# A nanobody against ribosomal RNA small subunit methyltransferase G

The target, from Chloroflexota: MIQPQRLANHTQALFDVTLDDSQLDHMAFYAREMLDWHTNRANLTGITEPEAVEIRHFLDSLSVLLLDIPSGARVADVGAGAGFPGLVLKIARPDLHVTLIESVGKKTAFLKHVVAALELADVDVLQTRAETLGQDYDYRESFDLVVARAVAKLPVLVEYMLPLSRVDGICCAMKGSSALAEVNDANPAIETLGGHFARMHSVSLPNVDEPHMLVIIEKVRMTPSAFPRRAGIPTKRPIHEEA

The starting nanobody: QVQLVESGGGLVQAGGSLRLSCAVSGRIPRSLAVGWFRQAPGKEREFVAGIRWRSGSSYVADSAKGRFTISRDNAKNSVYLQMDSLKPEDTALYYCAAVNSYLNPKQVFKTEDAYWGQGTQVTVSS

The target's site combines helical residues (Phe15, Leu65, Leu66), strand residues (including Asp168, Ile170, Arg199, His201 and Glu218) and loops bearing Asp16 and Asp68. The nanobody reaches it with all three complementarity-determining regions (CDRs). Numbering is sequential along each chain, without an antibody scheme. All structures and binding outcomes here are computed, not measured.

## 1. Position 101

The predicted consequence of asparagine in place of Ser101 is preserved binding. In CDR3, serine only grazes target Arg199, whereas asparagine rests against it. Meanwhile, the binder's Arg52 loses its salt bridge to target Asp68. The starting design remains the current lead.

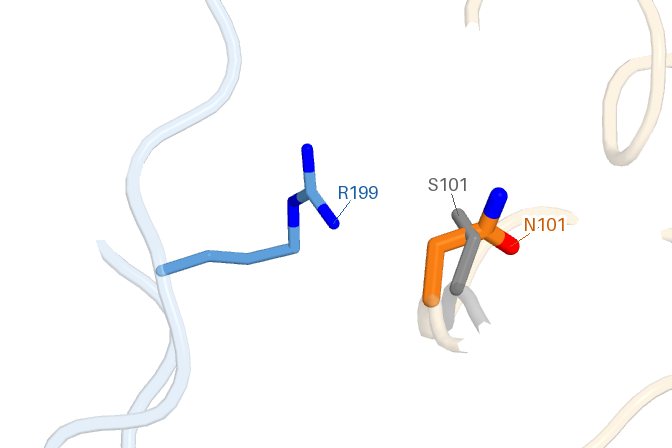
Asparagine in place of Ser101 beside target Arg199, with the old side chain gray, the new one orange and target residues blue. Here and below, any dashes link polar atoms that lie close in one sampled model; the text goes by what most predictions agree on, which may be fewer bonds.

## 2. Positions 101, 102 and 105

With tyrosine in place of Ser101, glycine in place of Tyr102 and glutamate in place of Pro105, the current lead is predicted to remain the better binder. No reliable pose emerges. Tyr102 had lain against target Ile170, Ala198 and Ile216 and hydrogen-bonded to Glu218. Losing that ring is a plausible cause, though the other CDR3 substitutions may contribute.

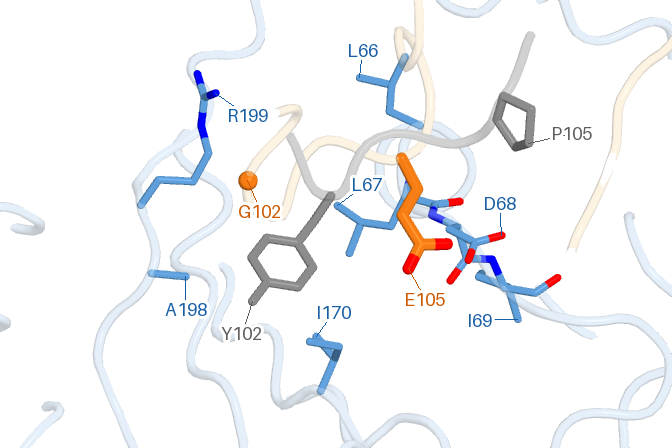
Glycine in place of Tyr102 and glutamate in place of Pro105, overlaid on the earlier pose near target Asp68, Ile170 and Ala198.

## 3. Positions 30, 57 and 106

For histidine in place of Arg30, asparagine in place of Ser57 and glutamine in place of Lys106, the prediction is a large gain of affinity. In CDR2, Asn57 keeps serine's hydrogen bond to target Asp68 and adds one to the Ile69 backbone, suiting its longer amide.

In CDR1, His30 gives up salt bridges to target Asp168 and Glu218. In CDR3, Gln106 still touches target Asp16 but loses lysine's salt bridge and backbone hydrogen bond, while the binder's Gln107 gains a hydrogen bond to that aspartate. The lost salt bridges appear dispensable, but credit cannot be divided. All three substitutions enter the current lead.

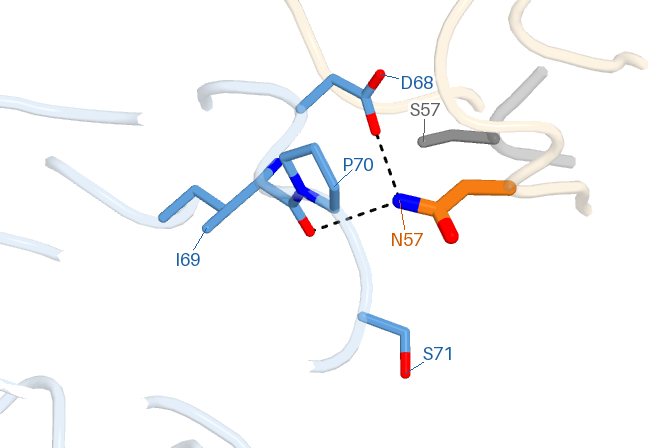
Asparagine in place of Ser57 beside target Asp68, Ile69 and Pro70.

## 4. Position 104

If threonine is put in place of Asn104, binding is likely to be poorer. The backbone hydrogen bond between this CDR3 position and target Leu66 survives, but the side-chain bonds to the Leu65 and Leu66 backbone disappear. Short, branched threonine probably cannot reach them. Asparagine stays.

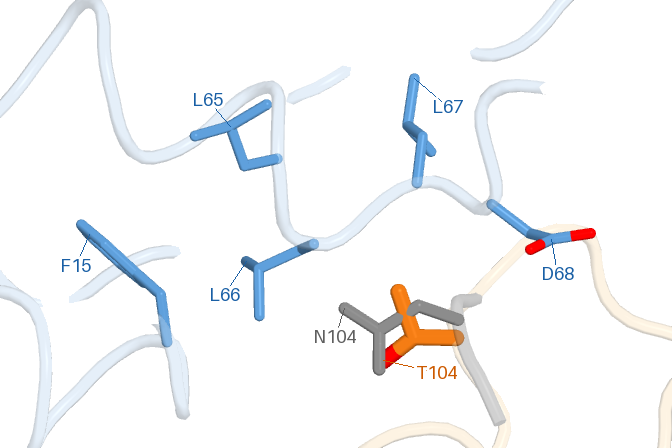
Threonine in place of Asn104 beside target Leu65 and Leu66.

## 5. Positions 55 and 100

Glycine in place of Ser55 and aspartate in place of Asn100 are computed to bind far worse than the current lead, with no dependable pose. Glycine removes a CDR2 side chain that hydrogen-bonds to target Asp68 and touches Pro70. Asn100 has no consistent target contact, although a new charge there could disturb CDR3. Neither is kept.

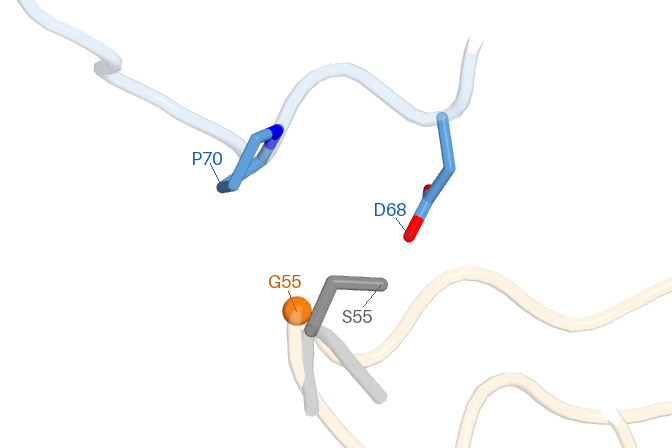
Glycine in place of Ser55, overlaid on the earlier pose near target Asp68 and Pro70.

## 6. Positions 54 and 111

Aspartate in place of Arg54 and glycine in place of Thr111 bring a predicted strengthening of binding. In the current lead, CDR2's Arg54 sits close to target Arg166, so aspartate plausibly relieves repulsion despite forming no lasting contact itself. Neither residue at CDR3 position 111 steadily touches the target, and glycine's share is unknown. Both substitutions are carried forward.

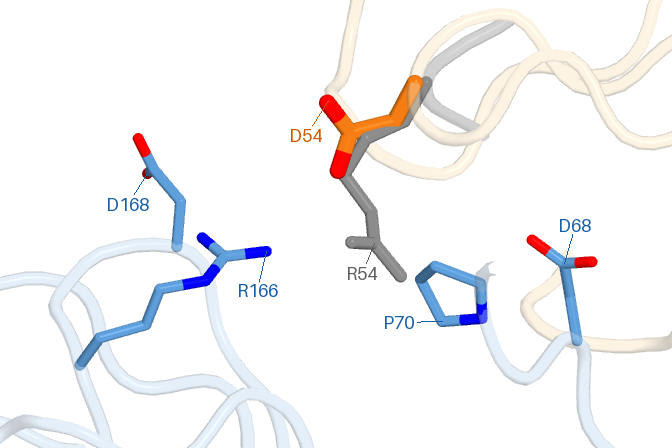
Aspartate in place of Arg54 near target Arg166 and Asp168.

## 7. Positions 54 and 103

With glutamate in place of Asp54 and isoleucine in place of Leu103, the current lead is expected to remain by far the better binder. Position 54 still makes no steady contact, and isoleucine meets target Leu66 and His201 from CDR3 just as leucine does. The contacts do not explain the loss.

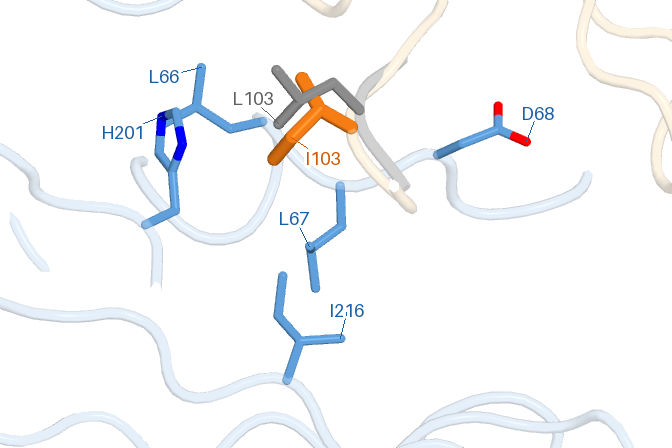
Isoleucine in place of Leu103 beside target Leu66 and His201.

## 8. Positions 30 and 57

For tyrosine in place of His30 and phenylalanine in place of Asn57, the predicted outcome is a large loss of affinity, with no trustworthy pose. His30 had settled against target Asp168, where a larger ring might fit poorly. Phenylalanine cannot reproduce Asn57's hydrogen bond to target Asp68. Both substitutions are dropped.

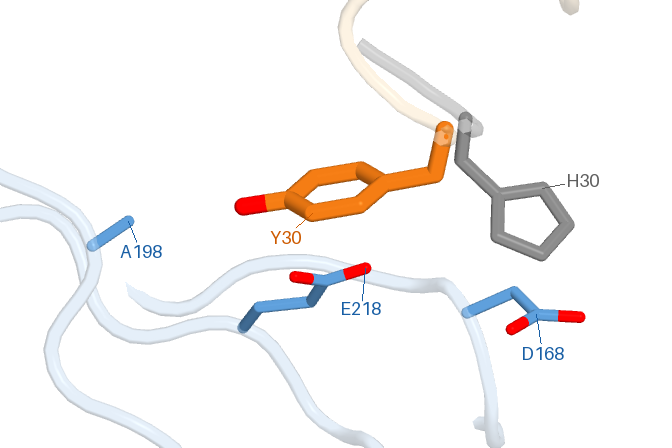
Tyrosine in place of His30, overlaid on the earlier pose near target Asp168 and Glu218.

## 9. Positions 52, 101 and 103

With serine in place of Arg52, alanine in place of Ser101 and methionine in place of Leu103, binding is likely to be poorer. CDR2's Ser52 exchanges a salt bridge to target Asp68 for a hydrogen bond. Ala101 barely reaches target Arg199 and lacks a hydroxyl, while Met103 adds target Leu67 to leucine's contacts. These changes reveal no clear culprit, and the current lead stands.

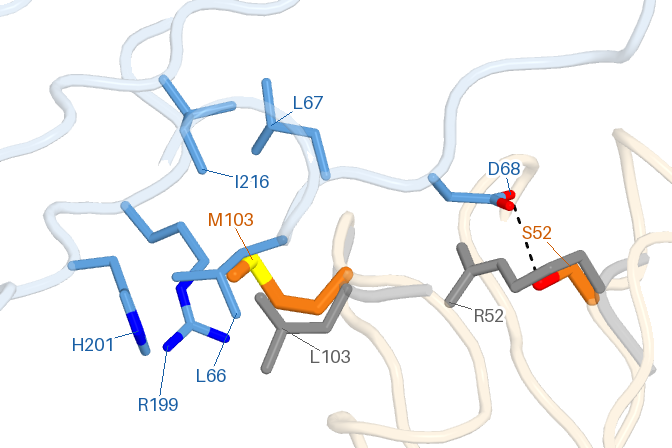
Serine in place of Arg52 and methionine in place of Leu103 near target Leu66, Asp68 and His201.

## 10. Position 52

Serine in place of Arg52, alone, is computed to bind better than the current lead, and is adopted. The hydroxyl again hydrogen-bonds to target Asp68, and the binder's Tyr102 again gains contact with target Arg199. A compact donor may suit this crowded aspartate better than a long, flexible arginine. By comparison, the previous design's deficit points to Ala101, Met103 or both.

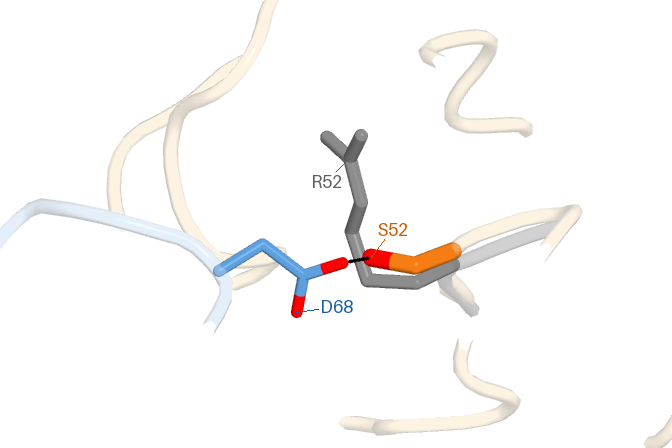
Serine in place of Arg52 beside target Asp68.

## 11. Positions 103, 107 and 112

The predicted consequence of methionine in place of Leu103, valine in place of Gln107 and tyrosine in place of Glu112 is greatly weakened binding. Met103 again reaches target Leu67. Val107 still touches target Leu66 but loses glutamine's hydrogen bonds to Asp16 and the Phe15 backbone. Tyr112 lies against target Arg199 and hydrogen-bonds to His201, at the cost of the Arg199 salt bridge. The lost polar interactions may outweigh the new contacts, and none of these CDR3 substitutions is retained.

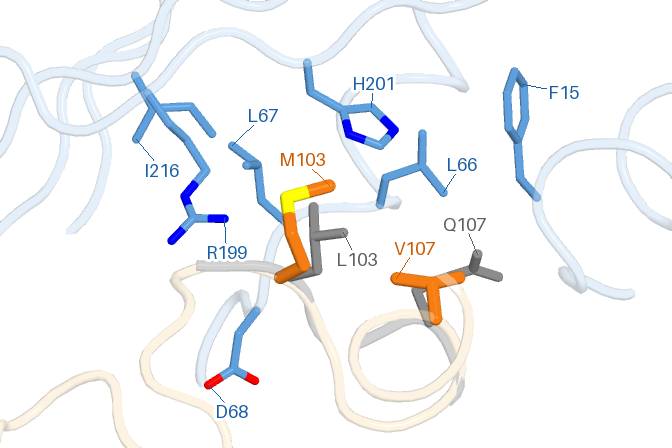
Methionine in place of Leu103 and valine in place of Gln107 near target Phe15, Leu66 and His201.

## 12. Positions 101 and 104

Given arginine in place of Ser101 and threonine in place of Asn104, the current lead is predicted to stay well ahead. The variant finds no convincing pose. Ser101 now hydrogen-bonds to target Arg199, so arginine would bring bulk and like charge there, plausibly compounding the cost already seen with Thr104.

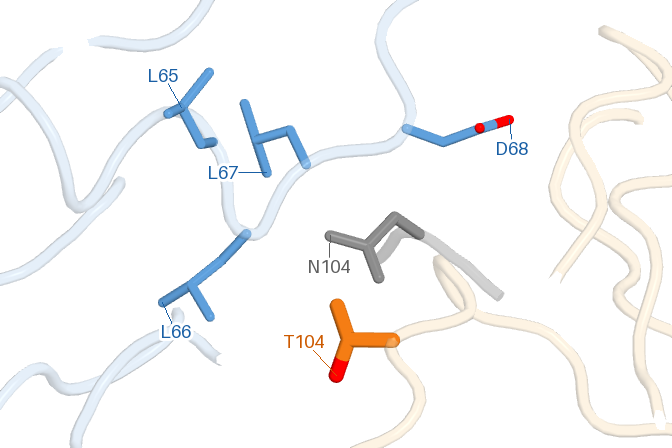
Threonine in place of Asn104, overlaid on the earlier pose near target Leu65 and Leu66.

## 13. Positions 30 and 104

For serine in place of His30 and threonine in place of Asn104, the prediction is a loss of affinity. Ser30 leaves target Asp168 and only brushes Glu218. Thr104 again forfeits the side-chain bonds to the target backbone, which could be explanation enough. The current lead is unchanged.

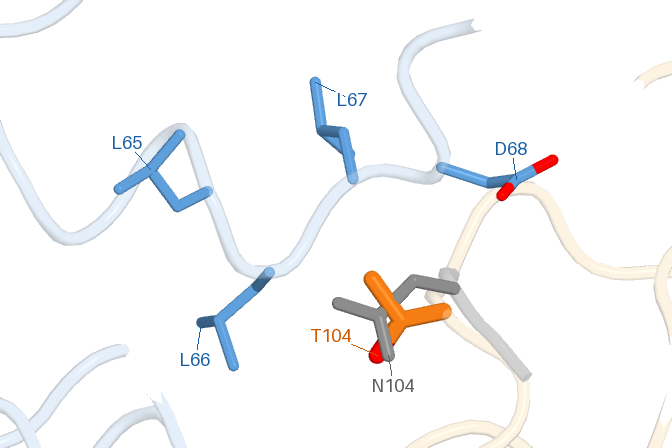
Threonine in place of Asn104 beside the target stretch from Leu65 to Asp68.

## 14. Positions 57 and 107

With tyrosine in place of Asn57 and isoleucine in place of Gln107, binding is likely to be much poorer, and no reliable pose is found. The original amides hydrogen-bond to target Asp68 and Ile69, and to Phe15 and Asp16, respectively. A bulky ring and a hydrocarbon are probably poor replacements. Neither is adopted.

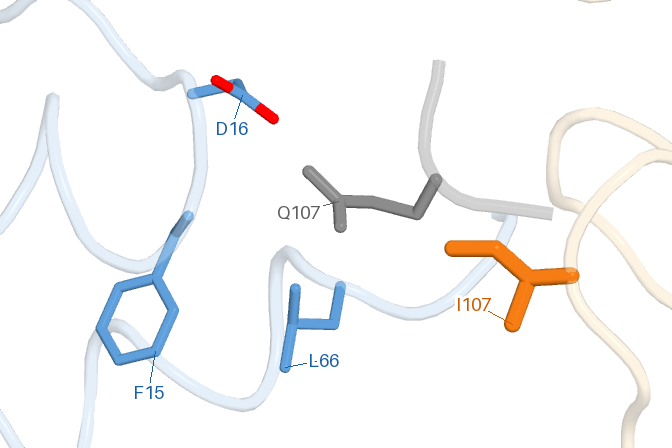
Isoleucine in place of Gln107, overlaid on the earlier pose near target Phe15, Asp16 and Leu66.

## What the target favors

Design 10 is the overall best, with a confidently modelled interface and far better predicted binding than the start. It carries His30, Ser52, Asp54, Asn57, Gln106 and Gly111.

Its sequence: QVQLVESGGGLVQAGGSLRLSCAVSGRIPHSLAVGWFRQAPGKEREFVAGISWDSGNSYVADSAKGRFTISRDNAKNSVYLQMDSLKPEDTALYYCAAVNSYLNPQQVFKGEDAYWGQGTQVTVSS

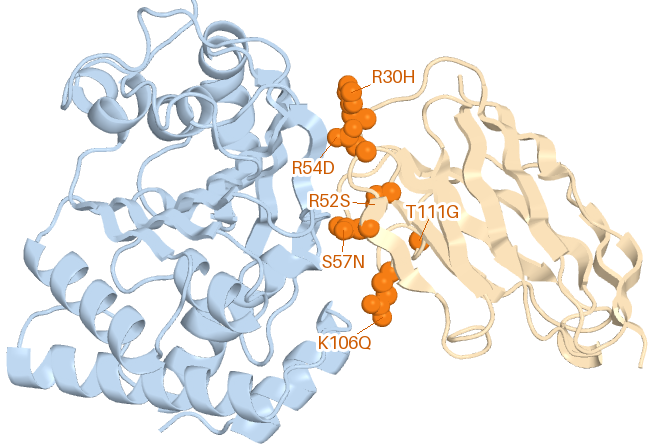
The final complex, with the target pale blue, the binder pale orange and side chains that differ from the start as orange spheres.

The predictions favor compact, neutral hydrogen-bond donors around target Asp68, supplied by binder Ser52, Ser55 and Asn57. In CDR3, they favor the Tyr102 ring against the target's strands, Leu103 against target Leu66 and His201, and amides at 104 and 107 that reach the target backbone. Binder Ser101 and Glu112 engage target Arg199, while binder Lys110 pairs with target Asp16.

They disfavor threonine at binder position 104. Less certainly, because these substitutions came in combination, they disfavor positive charge facing target Arg166 or Arg199, aromatic rings at binder position 57, branched hydrocarbons at 107 and replacements for Tyr102 or Leu103. A salt bridge is no guarantee of better predicted binding here, since a well-placed neutral side chain can do better.